Reshaping a minibinder for a Peptostreptococcus protein

The target is a putative endonuclease from Peptostreptococcus.

Target sequence: MFTYIIRCMDDSLYCGYTTDIDRRIEEHKKSIGSKYVRAKKYKKTEIVFRLKSKCDAMKLEKRIKKLKKQEKEKLIAGDISLLSSFEIEFSIYFSE

Starting binder sequence: SPPEFSRPGYYMIWMRMEVDGEEVEVPVEMSKEENRRILARGITAREFARERAREIVREAQQQ

In silico complex, binder last:
């Protein structure tokens, strides 16, 4: 399971979760995934998390959605300490 | 073989990269102290993991 943040062309951020990160990103690129991302247009995948279960990925998504945009920007930049109180195990996943 | 998820005091980062036309996933550990240090220097976790993963691949290719 994956929880992710993507950046749209208007510099806004979208957070979601999926079982198949590669397929979901391709759907966003083709503007067939989320109503929000269809309207704003996919620009870039900023950060991806791996989690053990759907329940855990949904909990992380909820936590991230409560962050202010400035805090999301810090998380994207690698300030992982923003999640230090999140007790569920996760790993970070990047593509070159 | 490295764990899929972090251990106490560390973050686990998986870097997907292409090596000789093939996709590989390279595990990189980053201590919480390292994370703080790179942020203070303006280095992102993505940049840290990329450079570390490239080193790992280069060392493996020198066999």
């Amino acid at each position: 399971m994956f929880t992710y943040i993507i950046r749209c062309m208007d510099d806004s951020l979208y957070c979601g979760y999926t079982t198949d990160i590669d397929r979901r990103i391709e759907e966003h690129k083709k503007s067939i995934g989320s109503k929000y991302v269809r309207a704003k247009k996919y620009k870039k995948t900023e950060i991806v998390f791996r989690l053990k279960s759907k329940c855990d990925a949904m909990k992380l998504e909820k936590r991230i959605k409560k962050l202010k945009k400035q805090e999301k920007e810090k998380l994207i930049a690698g300030d992982i300490s923003l999640l230090s109180s999140f007790e569920i195990e996760f790993s970070i996943y990047f593509s070159e | 073989s490295p764990p899929e998820f972090s251990r106490p005091g560390y973050y686990m980062i998986w870097m997907r990269m292409e090596v000789d036309g093939e996709e590989v996933e390279v595990p990189v550990e980053m201590s919480k102290e390292e994370n703080r240090r790179i942020l203070a220097r303006g280095i992102t976790a993505r940049e840290f993991a990329r450079e570390r993963a490239r080193e790992i691949v280069r060392e493996a290719q020198q066999q």

Every structure and binding outcome here comes from prediction, and none has been measured.

Round 1. What does p.Phe5Arg/p.Met12Phe do in the binder's opening loop and first strand?

Result: It is predicted to impair binding, so the starting design remains the template for further substitutions. Phe5 lies against target Arg50, Leu51, Lys52, Glu89 and Phe90, whereas Arg5 only forms a salt bridge to Glu89. Phe12 keeps the backbone hydrogen bond to target Ile92 but loses Ser91. Either loss could matter.

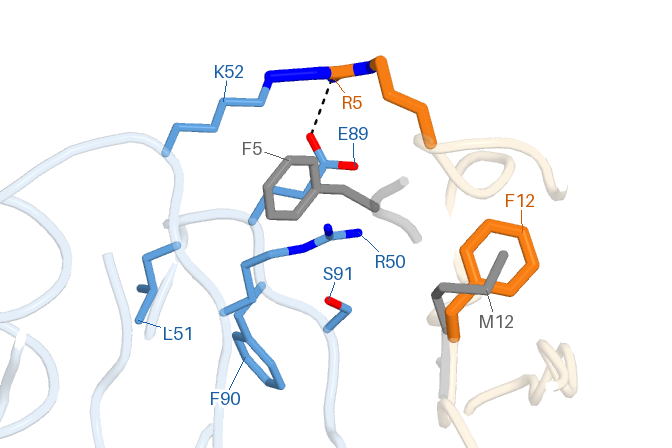
p.Phe5Arg/p.Met12Phe, with old side chains in gray, new ones in orange, and target Arg50 to Lys52 and Glu89 to Ser91 in blue. In every panel, a dashed line is a polar contact in that particular model; a bond that most other predictions lack is treated as absent in the text.

Round 2. How does p.Asn35Phe/p.Ala45Ile fare in the binder's first and second helices?

Result: It underperforms in silico and is dropped. Phe35 touches target Gly78, Asp79 and Ile80, but its ring cannot make asparagine's hydrogen bond to the Gly78 backbone. Ile45 also reaches Gly78, while binder Leu39 loses that target loop, which may indicate crowding.

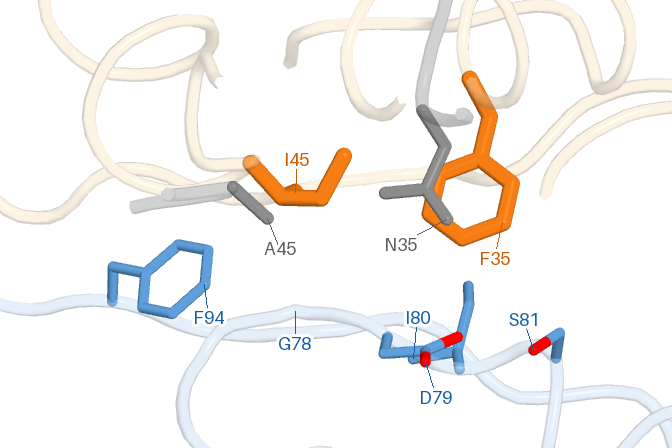
p.Asn35Phe/p.Ala45Ile beside target Gly78 to Ser81 and Phe94.

Round 3. What happens with p.Met12Tyr/p.Arg16Thr, both in the first strand?

Result: The modelled interface deteriorates sharply, and the template stays. Binder Met12 and Arg16 normally bond to the target backbone at Ile92, Phe94 and Glu96, and Arg16 forms a salt bridge to target Asp22. The variant cannot be placed reliably on the target, so there are no new contacts to interpret.

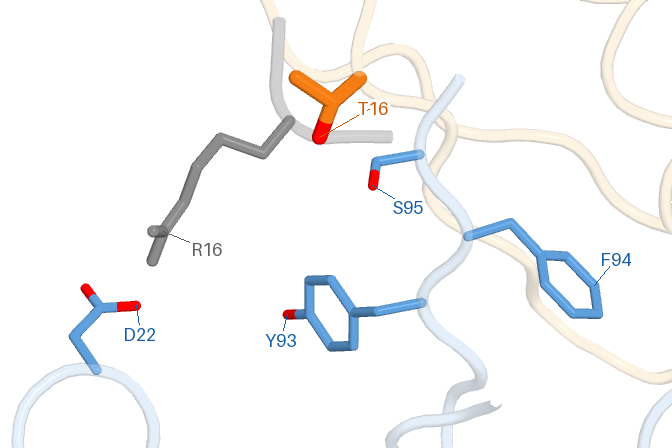
p.Arg16Thr with target Asp22, Tyr93, Phe94 and Ser95.

Round 4. What comes of p.Glu18Val/p.Ala45Met, in the first strand and second helix?

Result: The pair is predicted to improve binding and becomes the template. Ala45 touches only target Phe94. The long, flexible Met45 also reaches Gly78, Ile80 and Ile92, and its backbone bonds to Ala77, although binder Ile13 loses Ile92. Filling this largely hydrophobic patch is a plausible explanation. Position 18 has no stable contact before or after, but an indirect contribution is possible.

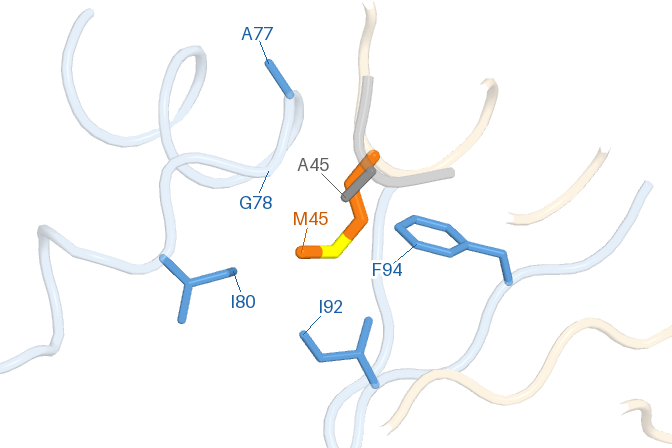
p.Ala45Met among target Ala77, Gly78, Ile80, Ile92 and Phe94.

Round 5. How do the opening loop and first strand take p.Phe5Trp/p.Ile13Leu?

Result: This variant underperforms the template in silico and is set aside. The larger Trp5 adds target Arg50 to its neighbours, and Leu13 reaches target Ile92. Elsewhere, binder Thr44 and Met45 lose their contacts with target Ala77, so the local gains may come at a cost to the overall fit.

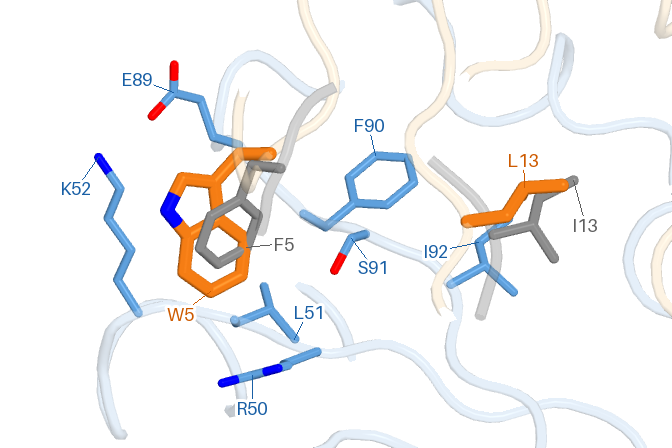
p.Phe5Trp/p.Ile13Leu near target Arg50 to Lys52 and Glu89 to Ile92.

Round 6. What is the effect of p.Tyr11Pro/p.Trp14Phe/p.Glu25Asp, across the first and second strands?

Result: Predicted binding is about the same, and the template is kept. Pro11 adds target Phe90 and Ile92, Phe14 adds Ser91, and Asp25 rests against Tyr93, which Glu25 only grazes. Binder Met12 loses target Ser91 and Met45 loses Ile80, so gains and losses may cancel.

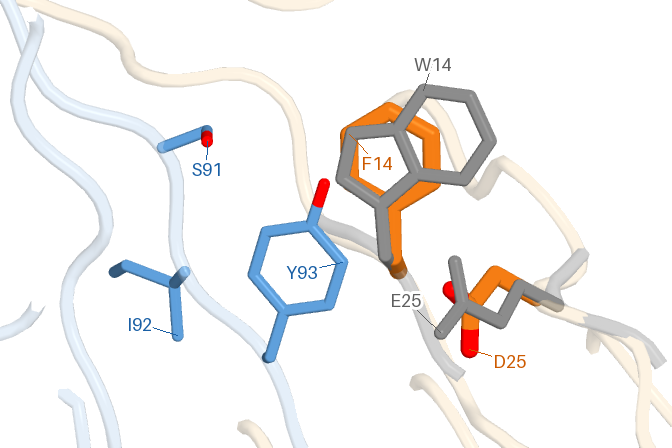
p.Trp14Phe/p.Glu25Asp alongside target Ser91, Ile92 and Tyr93.

Round 7. What about p.Tyr11Pro/p.Leu39Phe/p.Arg46Pro, in the first strand and both helices?

Result: It is predicted to impair binding severely and is discarded. Arg46 hydrogen-bonds to the target backbone at Thr45, Glu46 and Ser95, whereas Pro46 keeps only the Phe94 contact. Phe39 gives up target Gly78 and Asp79 and just brushes Ala77. Pro11 again reaches target Phe90, and its presence in the neutral round 6 makes the helix substitutions likelier causes.

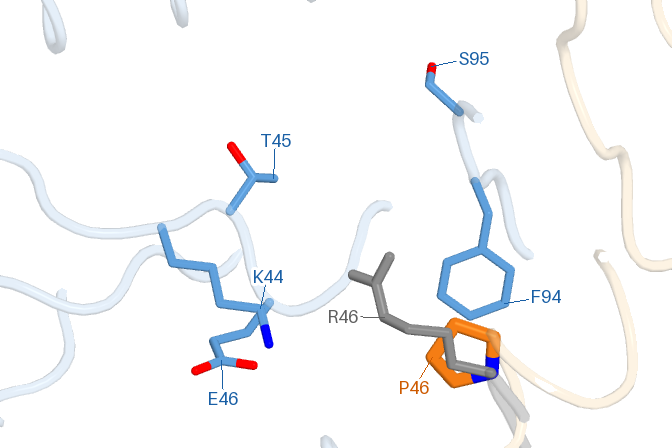
p.Arg46Pro with target Lys44 to Glu46, Phe94 and Ser95.

Round 8. How does p.Arg16Asn/p.Met45Ile, in the first strand and second helix, compare?

Result: The modelled interface holds roughly level, and neither substitution is adopted. Asn16 loses the salt bridge to target Asp22, but hydrogen-bonds to Tyr93 and preserves the backbone pairing. Ile45 loses the bond to target Ala77 yet still covers Gly78, Ile80, Ile92 and Phe94. Those retained contacts may be enough.

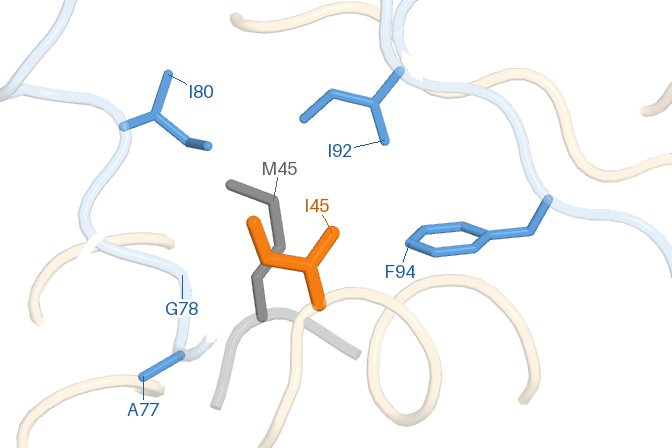
p.Met45Ile among target Ala77, Gly78, Ile80, Ile92 and Phe94.

Round 9. What does p.Ser6Pro/p.Trp14Phe do in the opening loop and first strand?

Result: It outperforms the template in silico and replaces it. Ser6 only skims target Phe90, while Pro6 sits against Glu89 and may stiffen the binder's loop. Phe14 keeps the backbone bonds and target Tyr93 contact and adds Ser91, and binder Glu25 settles against Tyr93. Phe14 also appears in the neutral round 6, so its own share is uncertain.

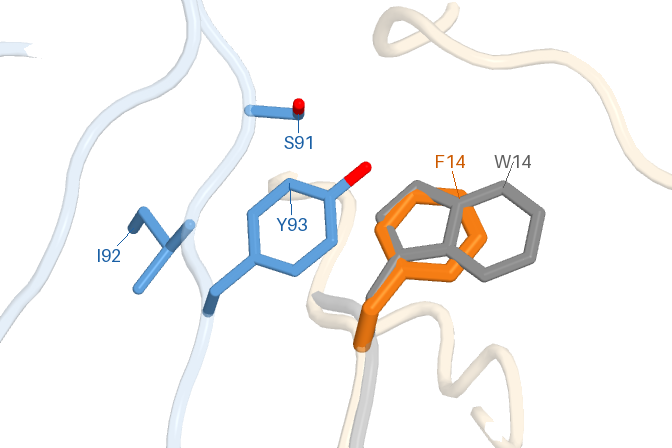
p.Trp14Phe next to target Ser91, Ile92 and Tyr93.

Round 10. How do the strands respond to p.Phe14Ser/p.Arg16Gln/p.Glu25Ala?

Result: The modelled interface deteriorates, leaving the template in place. Ser14 loses target Ser91, neutral Gln16 loses the Asp22 salt bridge, and Ala25 no longer reaches Tyr93. The backbone bonds at binder positions 14 and 16 survive, suggesting that side chains matter beyond the strand pairing.

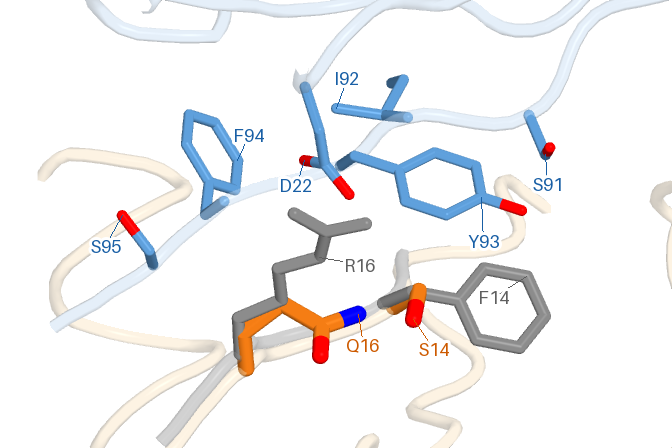
p.Phe14Ser/p.Arg16Gln with target Asp22 and Ser91 to Ser95.

Round 11. What follows from p.Met17Asn/p.Glu25Tyr, also in the strands?

Result: The pair is predicted to impair binding and is not kept. Asn17 lacks methionine's contact with target Glu96, while Tyr25 simply maintains the one with Tyr93. Binder Arg16 loses its bonds to target Asp22 and Glu96, hinting that this end of the strand loosens, despite a new salt bridge from binder Arg46 to target Glu46.

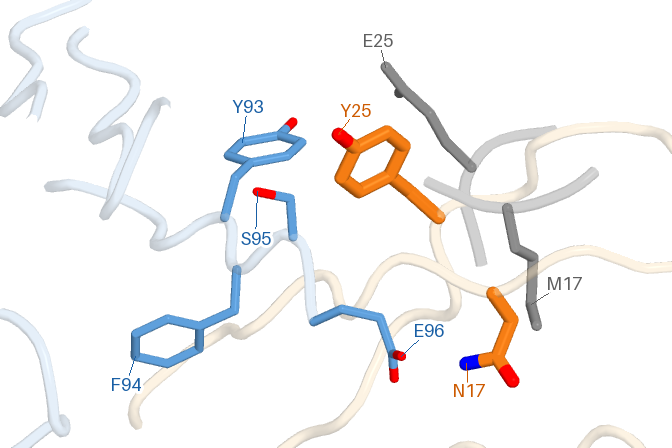
p.Met17Asn/p.Glu25Tyr beside target Tyr93 to Glu96.

Round 12. How does p.Glu25Lys/p.Arg50Thr fare in the binder's second strand and second helix?

Result: It underperforms in silico, so the template stands. Lys25 still touches target Tyr93, but the short Thr50 scarcely reaches Glu96, against which arginine rests. Farther away, binder Asn35 and Leu39 lose target Gly78, and Phe14 loses Ser91, possibly reflecting a shift in how the binder sits.

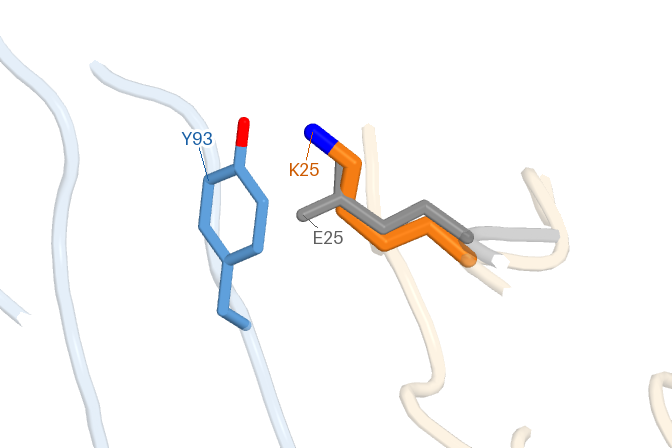
p.Glu25Lys next to target Tyr93.

Round 13. What happens with p.Met17Ile/p.Glu25Ser/p.Arg46Val, in the strands and second helix?

Result: The modelled interface deteriorates, and all three are dropped. Ile17 keeps target Glu96, but Ser25 loses Tyr93. Val46 still touches target Phe94, yet its hydrocarbon side chain cannot reproduce arginine's hydrogen bonds to the target backbone, which is probably part of the cost.

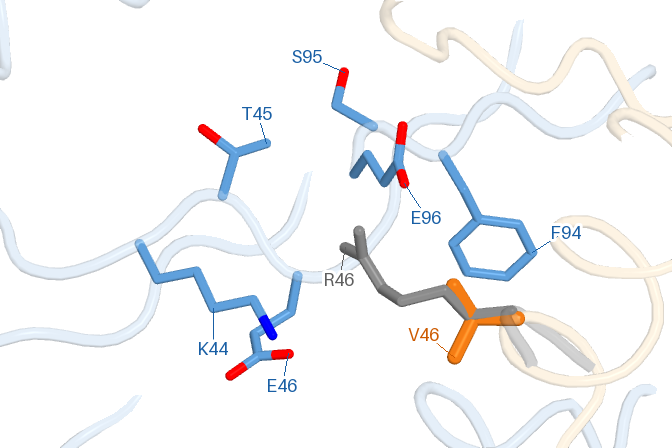
p.Arg46Val with target Lys44 to Glu46 and Phe94 to Glu96.

Round 14. What comes of p.Met15Glu/p.Arg46Gly, in the first strand and second helix?

Result: It underperforms in silico by a wide margin, and the template is unchanged. Glu15 loses methionine's contacts with target Phe94 and Ser95. Gly46 lacks arginine's hydrogen bonds and hardly meets Phe94. Binder Phe14 and Arg16 also lose their backbone bonds to Phe94, suggesting that uncovering this ring weakens the modelled strand pairing.

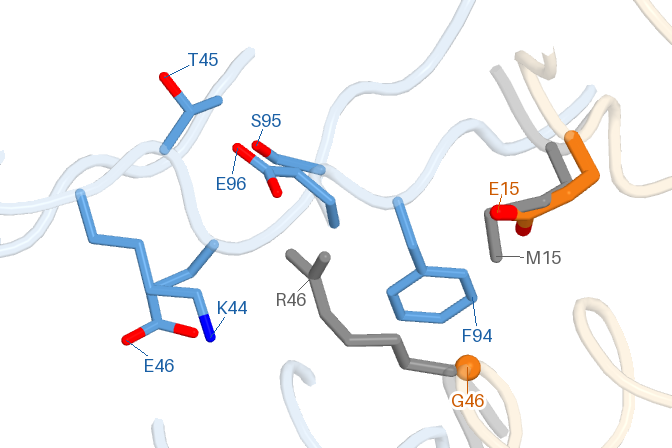
p.Met15Glu/p.Arg46Gly near target Lys44 to Glu46 and Phe94 to Glu96.

Round 15. How do the opening loop and second helix take p.Pro6Gly/p.Met45Leu?

Result: These substitutions are predicted to impair binding and are left behind. Flexible Gly6 loses target Glu89. Leu45 keeps target Gly78, Ile80 and Phe94 but loses the Ala77 bond and the Ile92 contact, which binder Ile13 picks up. A looser loop, a shorter reach at position 45, or both could be responsible.

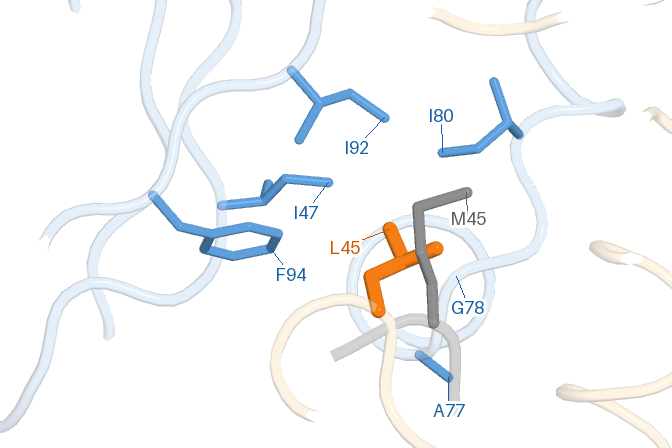
p.Met45Leu among target Ile47, Ala77, Gly78, Ile80, Ile92 and Phe94.

Round 16. What is the effect of p.Pro3Ser/p.Met12Leu/p.Arg50His, in the opening loop, first strand and second helix?

Result: The modelled interface improves, making this the template. Binder position 3 still has no stable contact, and Leu12 reproduces methionine's contacts with target Ser91 and Ile92. His50 adds a hydrogen bond to target Glu96, as does the backbone of binder Val18. Those bonds may explain the gain, though no substitution is tested alone.

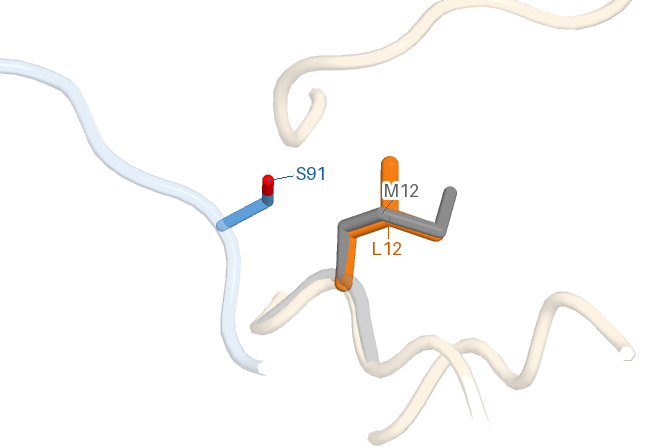
p.Met12Leu beside target Ser91.

The best design overall comes from round 16 and far outperforms the start in silico, with a confidently predicted interface. It carries p.Pro3Ser/p.Ser6Pro/p.Met12Leu/p.Trp14Phe/p.Glu18Val/p.Ala45Met/p.Arg50His.

Final binder sequence: SPSEFPRPGYYLIFMRMVVDGEEVEVPVEMSKEENRRILARGITMREFAHERAREIVREAQQQ

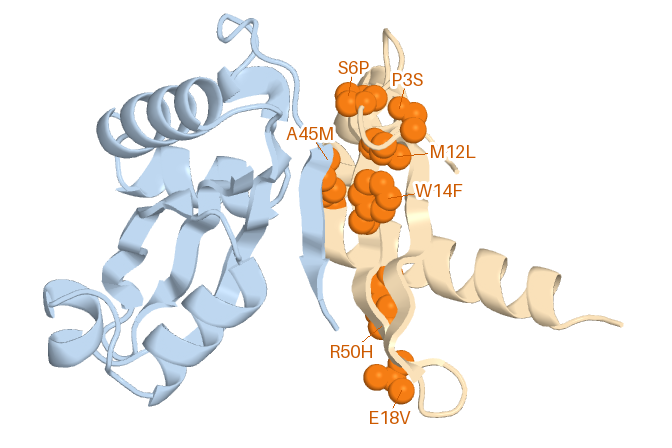
The whole final complex, with the target in pale blue, the binder in pale orange, and side chains that differ from the start as orange spheres.

Against this target, the predictions favor a binder strand whose positions 12, 14 and 16 pair with the backbone of target Ile92, Phe94 and Glu96. The preferred strand has leucine at 12, an aromatic ring at 14 beside target Tyr93, and nonpolar Met15 against Phe94. Binder Arg16 reaches target Asp22, although asparagine is tolerated in one combination.

Around that strand, the models favor binder Phe5 and Pro6 against target Glu89 and Phe90, and binder Asn35 and Leu39 at the target's Gly78 loop. In the second helix they favor a hydrophobic residue at 45, such as methionine, spanning target Ile80, Ile92 and Phe94, along with Arg46 to bond to the target backbone and His50 to bond to Glu96.

The predictions argue against replacing binder Phe5 or Arg46, since every variant that does so underperforms. They also disfavor combinations that put a charge at binder position 15, add bulky rings at 12, 35 or 39, or shorten position 25 until it misses target Tyr93. Every round combines substitutions, so these preferences for single positions remain inferences.